# Substitutions in a nanobody against an Entotheonella hydantoinase A/oxoprolinase domain-containing protein

How can a binder grip a surface where exposed strand backbone runs among charged side chains and small hydrophobic patches? It must replace the water around polar groups with suitable partners while covering the nonpolar ones. That is the problem posed by this site on a hydantoinase A/oxoprolinase domain-containing protein from Entotheonella. All structures and outcomes here come from computer prediction, not from an assay.

The target, possibly one domain of the protein: MPKIGPPTVTGGLRLDDAVVRTGRCLFRVGGALESFDTPFYAREKLPLEQPINGPAIILQTDTTTVVPPACRCTAHTDGNLIITLES

The starting nanobody: QVQLQESGGGLVQPGGSLRLSCAASGRISRYNSMSWFRQAPGKEREFVATAFGLLGDNFYADSVQGRFTVSRDNAKNTVYLQMNSLKPEDTAVYYCAISGLGSRVYEPDYWGQGTQVTVSS

The two are predicted to dock like this:
């Protein structure tokens, strides 16, 4: 049988092209819940190796990743989403 | 640079209707949220409604839910507020506002000059 390699990791060219919709999301900031105008991105359209500032919602088929305010999310070439605190 | 101009305010009887418009000029994106706020005499400015950007749901203050409808025309960079079943408590200066992605909903980036709505017999 031919050997099946790992899936190809793909991404889009521009972050704006990954936006599926926008909407209101509540996030706790300090001791209070605050409303944010929040982008919802398609995971497969995210540019690779480019940090995304939260707040943001990243959509996959059966999974949703929440990027809080003061966090960044990077879609790496290995297929992982890495969320870090903003320095 | 963004400039906002509201129109459509006026005097109306209780139970009446008005439609406000706000035209935006400058660099406007379909991702920008367009909002309405209002300020009654002696009160703080309060949130009324937001038309979120690209395919976003609209969001309303409880006091206007079911009576007001926000909408937008991205081709014209214009947001509208259809106000039905108006009450004296709706009397205020109504402000148009615009926010980008990631902004707090209640802290818009740009404000218009306002248009007066008076609901009185």
């Amino acid at each position: 049988m031919p050997k099946i390699g790992p899936p190809t990791v793909t991404g889009g060219l521009r972050l704006d092209d990954a936006v599926v919709r926008t909407g209101r999301c509540l996030f706790r900031v300090g001791g209070a819940l605050e409303s944010f105008d929040t982008p919802f991105y398609a995971r497969e359209k995210l540019p690779l190796e480019q940090p995304i500032n939260g707040p943001a919602i990243i959509l996959q088929t059966d999974t949703t990743t929440v990027v809080p305010p003061a966090c960044r999310c990077t879609a790496h070439t290995d297929g992982n989403l890495i969320i870090t605190l903003e320095s | 640079q963004v400039q906002l101009q509201e129109s459509g305010g006026g005097l109306v009887q209780p139970g009446g209707s008005l439609r406000l418009s706000c035209a935006a000029s400058g660099r406007i994106s379909r991702y920008n949220s367009m909002s309405w706020f209002r300020q009654a005499p002696g009160k703080e400015r309060e949130f009324v409604a937001t038309a979120f950007g690209l395919l976003g749901d609209n969001f309303y203050a409880d006091s206007v839910q079911g009576r007001f409808t926000v909408s937008r025309d991205n081709a014209k960079n214009t947001v509208y507020l259809q106000m039905n079943s108006l009450k004296p408590e709706d009397t205020a200066v109504y402000y148009c506002a615009i926010s980008g992605l990631g902004s707090r909903v209640y802290e818009p980036d740009y404000w218009g000059q306002g248009t007066q709505v008076t609901v009185s017999s």

Numbering is sequential along each chain and follows no antibody scheme. At the start, the binder's CDR1 loop meets target D16, V19 and D37, CDR2 lies along target V19 to R24, and CDR3 follows the target strand from E34 to P39. Each trial makes substitutions in the best design so far, called the parent, and is compared with it.

1. Is the binder predicted to bind better with V to I at position 105? Yes, better. This CDR3 residue keeps its backbone hydrogen bond to target S35 and its contact with S35 and F36, and now also reaches target R24 and D37. The extra carbon probably fills spare room, outweighing a lost contact between binder L55 and target R21. This variant becomes the parent.

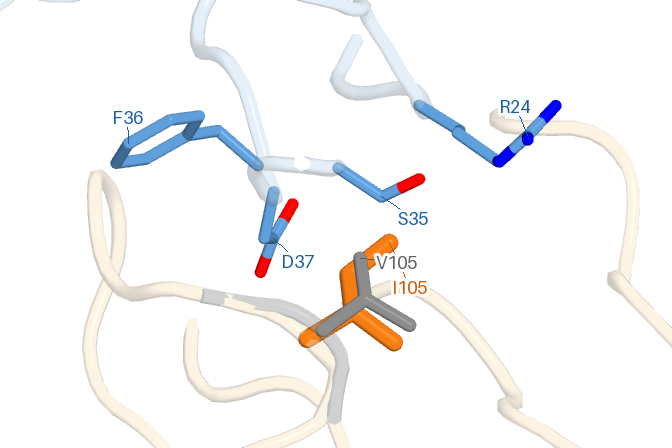
V to I at position 105 beside target R24, S35, F36 and D37, with the old side chain gray, the new one orange and target residues blue. Only one of the repeated predictions is pictured each time, with dashes for its possible hydrogen bonds; the text goes by what most predictions agree on, which may be fewer bonds.

2. Does S to E at position 103 weaken or strengthen the predicted grip? It weakens it greatly, leaving no reliable binding arrangement. In the parent, the backbone of this CDR3 serine hydrogen-bonds to that of target D37. Glutamate brings bulk and negative charge close to an aspartate, and either could disrupt the pairing.

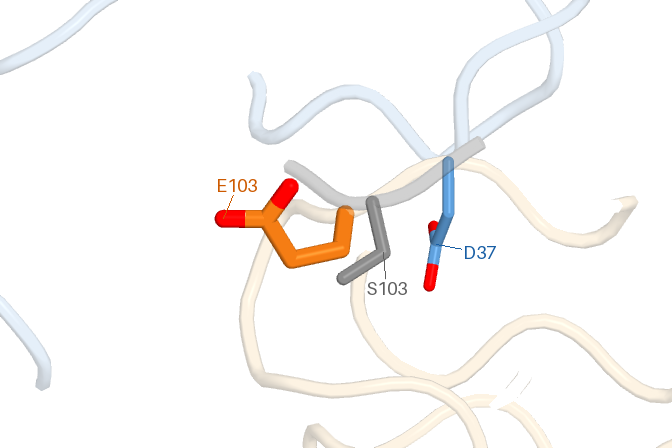
S to E at position 103, laid onto the parent's pose, with target D37.

3. Assume F to S at position 52, L to S at position 54 and I to L at position 105. Is binding predicted to drop? Yes. In CDR2, S52 gives up the ring's contacts with target G23, R24 and D37, while S54 loses target V19 and the hydrogen bonds to T22. L105 stays on the strand but no longer reaches target D37. Binder Y106 gains a hydrogen bond to target R24, apparently too little to offset the lost coverage.

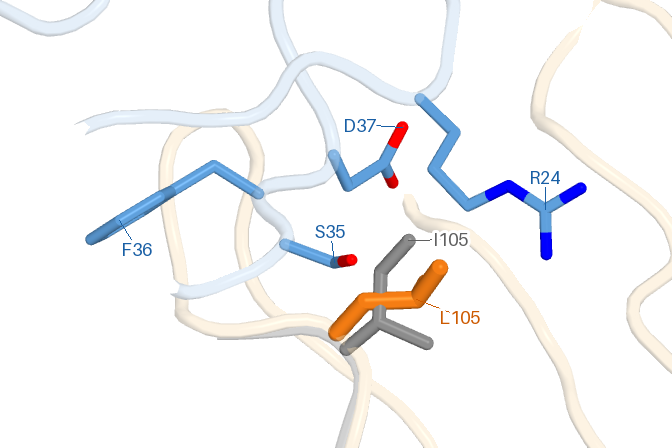
I to L at position 105, with target R24, S35, F36 and D37.

4. Going by the prediction, would you keep or drop R to S at position 104? Drop it; binding suffers badly and the complex becomes uncertain. The parent's CDR3 arginine lies against target F36 and E34 and forms a salt bridge with E34. Serine has neither the reach nor the charge, and both may matter.

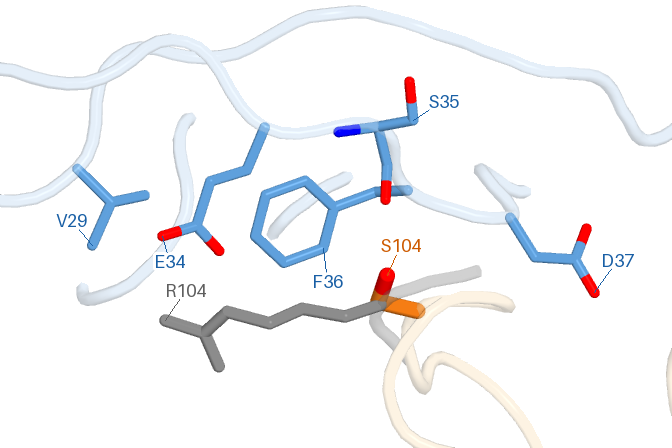
R to S at position 104, laid onto the parent's pose, with target V29 and E34 to D37.

5. Does modelled binding improve with S to R at position 33? No, it is far worse, with no dependable placement of the binder. This CDR1 serine hydrogen-bonds to target D37. Arginine might seem a natural partner for aspartate, but it is probably too long for a spot that a short hydroxyl side chain already spans.

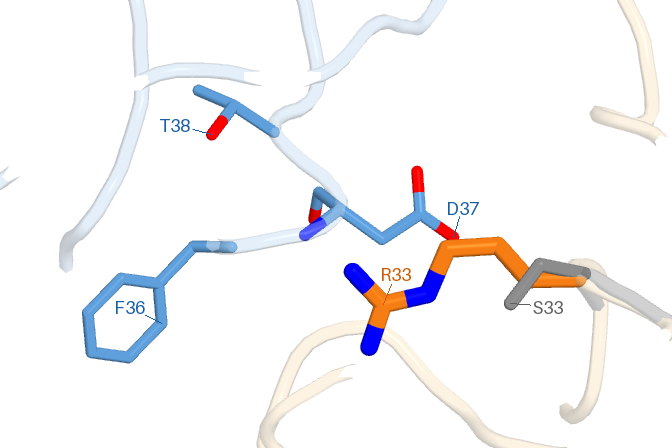
S to R at position 33, laid onto the parent's pose, with target F36, D37 and T38.

6. Do L to R at position 101 and R to W at position 104 loosen or tighten the computed grip? They loosen it sharply, and the binder finds no convincing fit. The first puts charge where CDR3 leucine covers target T22 and P39; the second removes the salt bridge to target E34. Either could be responsible.

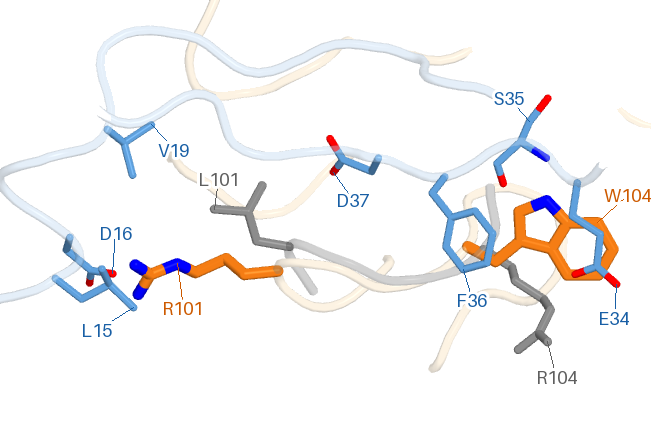
L to R at position 101 and R to W at position 104, laid onto the parent's pose, with target L15, D16, V19 and E34 to D37.

7. Suppose we introduce Y to H at position 31, R to M at position 104 and I to M at position 105. Is binding expected to fall? Yes, steeply, and no trustworthy complex emerges. In the parent, CDR1 tyrosine covers target D16 and V19 and hydrogen-bonds to the D16 backbone; histidine is shorter. The methionines remove a positive charge near target E34 and a branched side chain beside F36. Their separate costs are unknown.

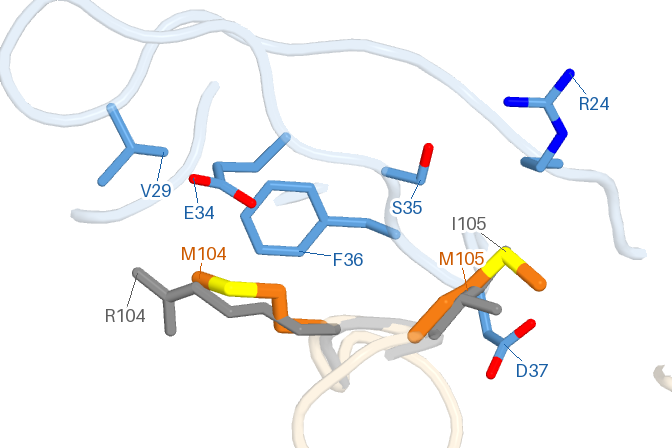
R to M at position 104 and I to M at position 105, with target R24, V29 and E34 to D37.

8. Is G to S at position 102 worth keeping, on predicted binding? No, binding suffers heavily and its geometry is left in doubt. This CDR3 glycine pairs backbone to backbone with target D37. Even a small side chain may crowd that close approach or disfavor the loop's shape.

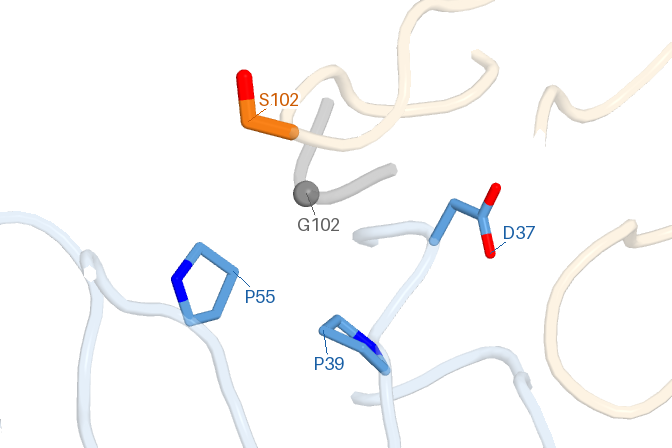
G to S at position 102, laid onto the parent's pose, with target D37, P39 and P55.

9. Is predicted binding better with F to L at position 52 and L to K at position 55? No, about the same. L52 retains target G23 and D37 but loses R24, while K55 rests against target R21, which leucine only brushed. Binder S33 loses its hydrogen bond to target D37, but binder L101 gains contact with D37, and Y106 with target R24 and S35. These shifts seem to cancel, and the parent stays.

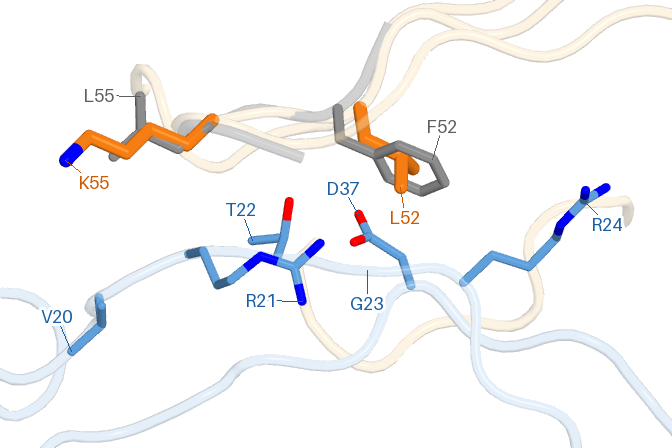
F to L at position 52 and L to K at position 55, with target V20 to R24 and D37.

10. Would S to D at position 103 weaken or strengthen the modelled hold? It weakens it drastically, leaving no credible complex. Aspartate is shorter than the glutamate of trial 2, yet it still adds size and negative charge where the binder's backbone meets target D37. Shortening the acid offers no rescue.

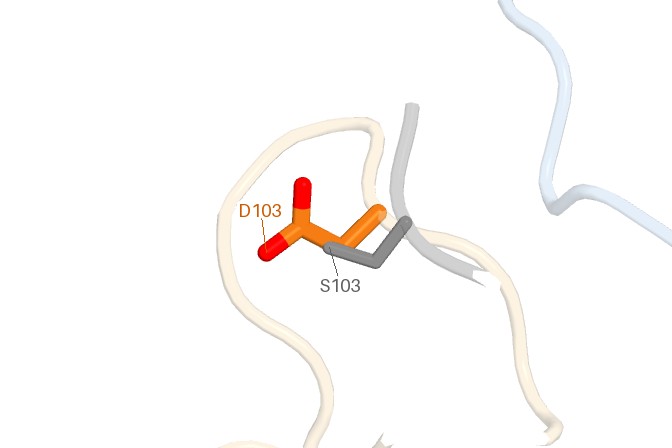
S to D at position 103, laid onto the parent's pose, with no target residue close enough to be drawn.

11. Assume G to K at position 56 and S to G at position 103. Does predicted binding decline? Yes, severely, and the binder's placement is unresolved. CDR2's G56 skims target R21 and T22, so lysine could crowd the strand or repel R21. Glycine at 103 can still offer its backbone to target D37, but may loosen the loop. This trial cannot separate the two.

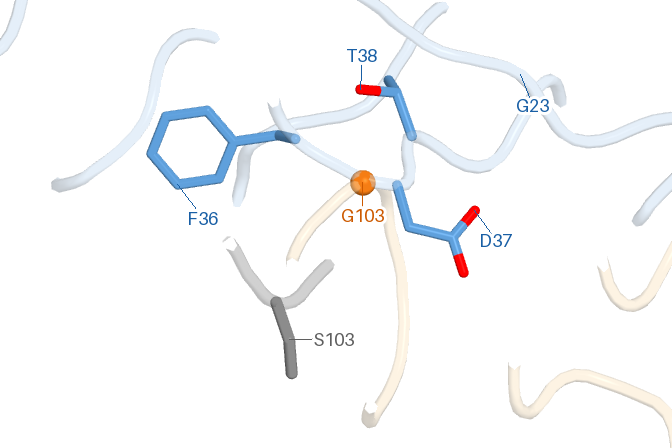
S to G at position 103, laid onto the parent's pose, with target G23, F36, D37 and T38.

12. Would the prediction have you keep F to Y at position 52, L to F at position 54 and R to Y at position 104? No; binding is far worse, with no settled arrangement. The CDR2 substitutions enlarge side chains already lying against target G23, R24 and V19, which may crowd them. Losing R104 was damaging alone in trial 4, so it could suffice here.

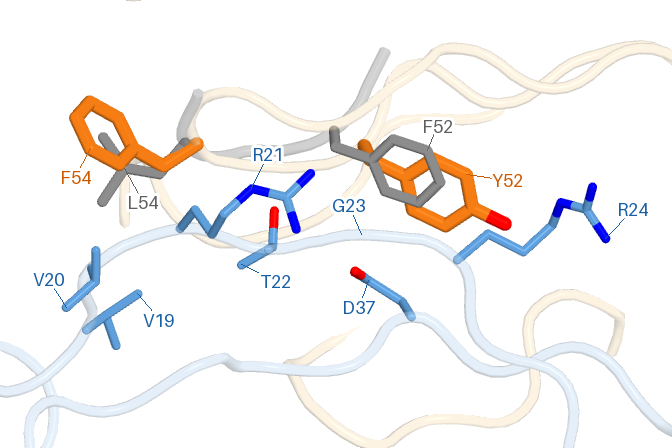
F to Y at position 52 and L to F at position 54, with target V19 to R24 and D37.

13. Is binding computed to be better with L to G at position 55, D to E at position 57 and S to T at position 99? Yes, better. The new residues do little directly: G55 grazes target R21 and T22, E57 makes no lasting contact, and T99 just reaches target D37. Nearby, binder G56 gains a backbone hydrogen bond to target T22, L54 reaches target V20, and Y31 reaches target T22. Glycine may let CDR2 settle closer, though no substitution is isolated. All three pass into the new parent.

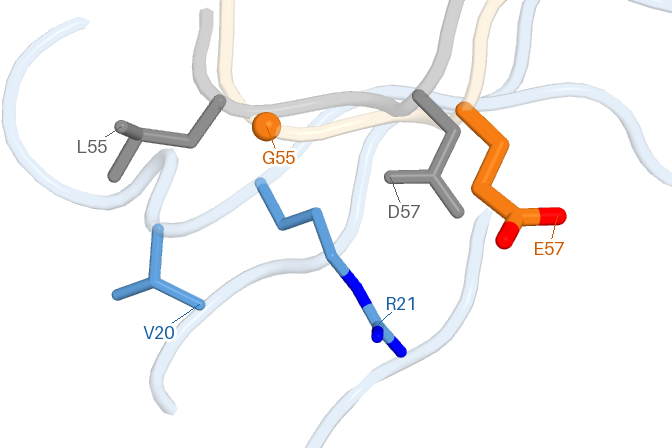
L to G at position 55 and D to E at position 57, with target V20 and R21.

14. Do N to F at position 32 and S to G at position 103 weaken or strengthen the expected grip? They strengthen it. F32 only skims target D37, as asparagine did, and G103 keeps the backbone bond to D37. Binder R30 gains contact with target D16 and a salt bridge to target D17, perhaps through a shift in CDR1, while binder R104 stops resting against target E34. Glycine is tolerated here, which casts suspicion on K56 in trial 11, although the parents differ. Both substitutions are carried forward.

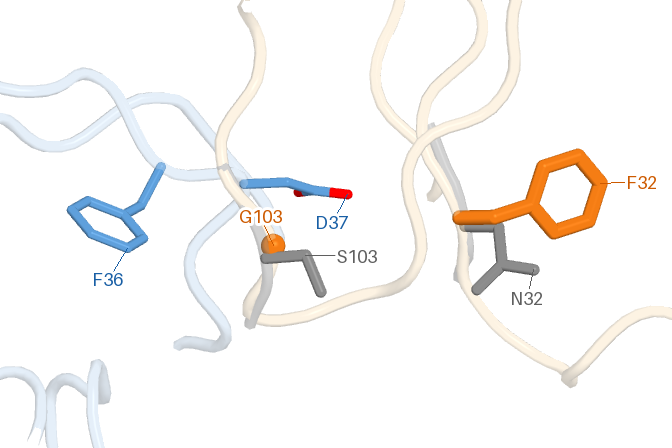
N to F at position 32 and S to G at position 103, with target F36 and D37.

15. With L to F at position 101, is binding predicted to drop? Yes, a long way, and no reliable complex remains. The parent's leucine nestles against target T22, D37 and P39. Phenylalanine is also hydrophobic, so its larger, rigid ring is the likely problem.

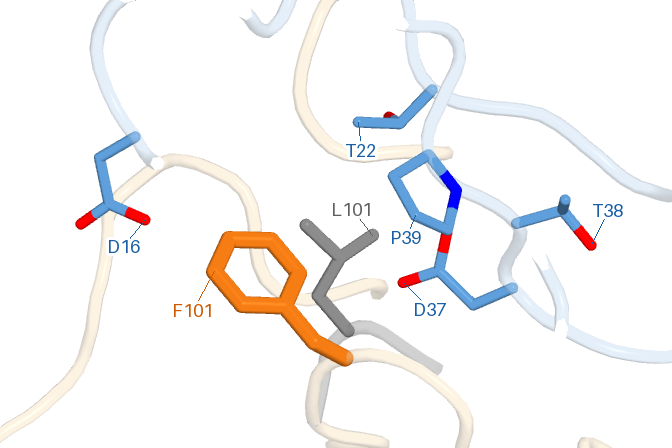
L to F at position 101, laid onto the parent's pose, with target D16, T22 and D37 to P39.

16. Would you keep or drop G to T at position 53? Either way; predicted binding hardly shifts. This CDR2 residue hydrogen-bonds to target T22 through its backbone, which threonine does too. Binder Y31 regains its hydrogen bond to the target D16 backbone and F52 reaches target T22, without a clear benefit. The parent keeps glycine.

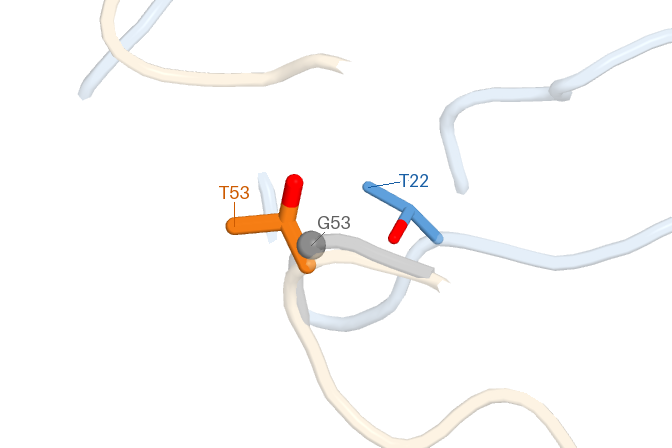
G to T at position 53, with target T22.

17. Does the binder do better in the model with G to S at position 55 and G to L at position 103? No, far worse, with no convincing placement. Position 55 is peripheral, near target R21 and T22, and has accommodated leucine and lysine. The likelier cause is L103, which adds bulk where the backbone must approach target D37.

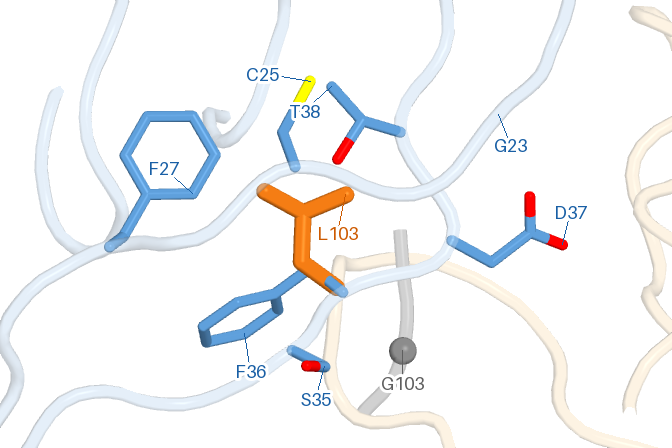
G to L at position 103, laid onto the parent's pose, with target G23, C25, F27 and S35 to T38.

18. Do S to A at position 33, L to I at position 54 and G to R at position 100 weaken or strengthen predicted binding? They weaken it. A33 keeps its backbone bond to target D37 but lacks the hydroxyl's hydrogen bond. I54 holds target R21 and T22 but loses V19 and V20. R100, like glycine, only grazes target D37, and binder R30 loses target D16 and D17. Several modest losses probably add up.

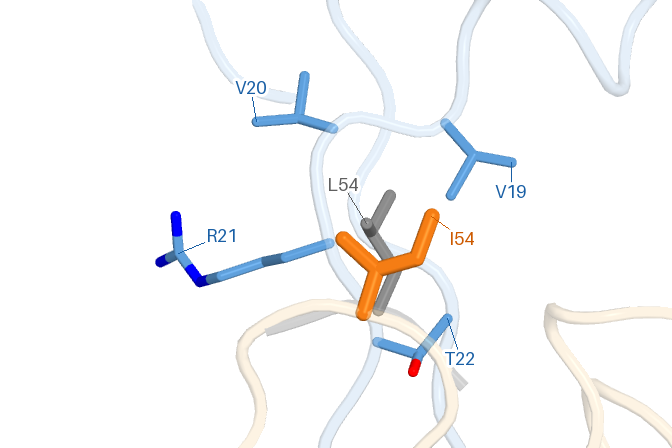
L to I at position 54, with target V19 to T22.

19. Assume F to N at position 32, L to Y at position 101 and R to I at position 104. Is binding expected to drop? Yes, greatly, and the binder sits differently. Y101 leaves target T22, D37 and P39 for F36 and P55; I104 leaves target F36 for L15 and Q50; N32 just brushes target N53. The CDR3 changes echo trials 4 and 15 and plausibly unseat the loop.

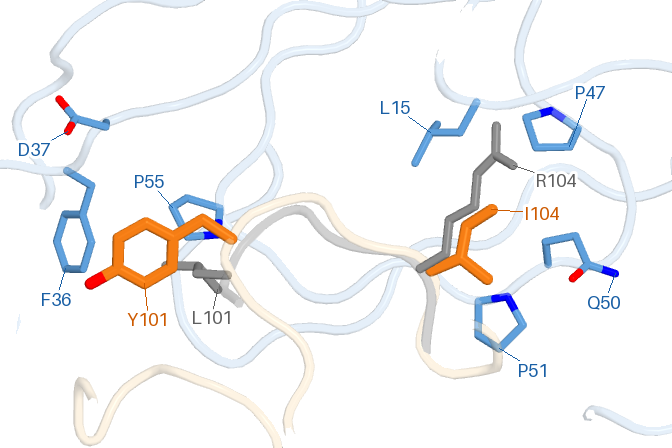
L to Y at position 101 and R to I at position 104, with the parent laid onto the new pose near target L15, F36, Q50 and P55.

The best design is that of trial 14, predicted to bind far better than the start, with a confidently modelled interface. It carries F32, G55, E57, T99, G103 and I105.

Its sequence: QVQLQESGGGLVQPGGSLRLSCAASGRISRYFSMSWFRQAPGKEREFVATAFGLGGENFYADSVQGRFTVSRDNAKNTVYLQMNSLKPEDTAVYYCAITGLGGRIYEPDYWGQGTQVTVSS

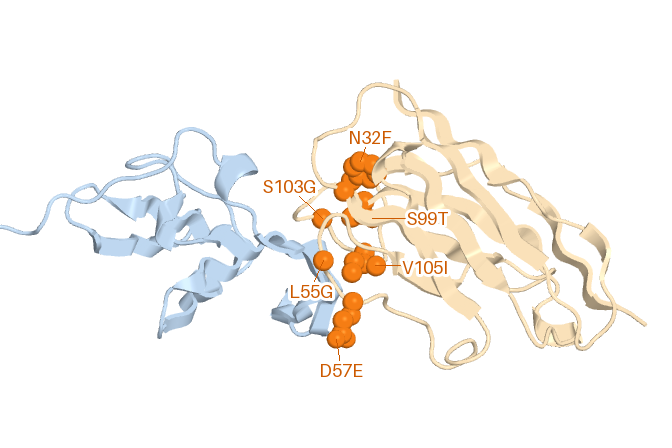
The whole final complex, with the target pale blue, the binder pale orange and side chains that differ from the start as orange spheres.

The predictions favor a binder that pairs its backbone with two target strands: positions 53, 54 and 56 with target T22, positions 102 and 103 with target D37, and position 105 with target S35. They favor glycine at 102, glycine or serine at 103, and a small side chain at 33, where serine also bonds to target D37. Glycines at 55 and 56 accompany the best CDR2 fit, though neither is tested alone.

Around these bonds, they favor closely fitting hydrophobic side chains: isoleucine at 105 against target R24 and F36, leucine at 101 against target P39, leucine at 54 over target V19 to R21, and phenylalanine or perhaps leucine at 52. Binder Y31 covers target D16 and V19, and R30 pairs with target D17. Arginine is favored at 104, as every variant lacking it fares far worse, although in the final design it rests on target F36 without the salt bridge to E34.

The predictions argue against acids at 103, a ring at 101 and added bulk at 33, 102 or 103, even when the added charge complements the target's.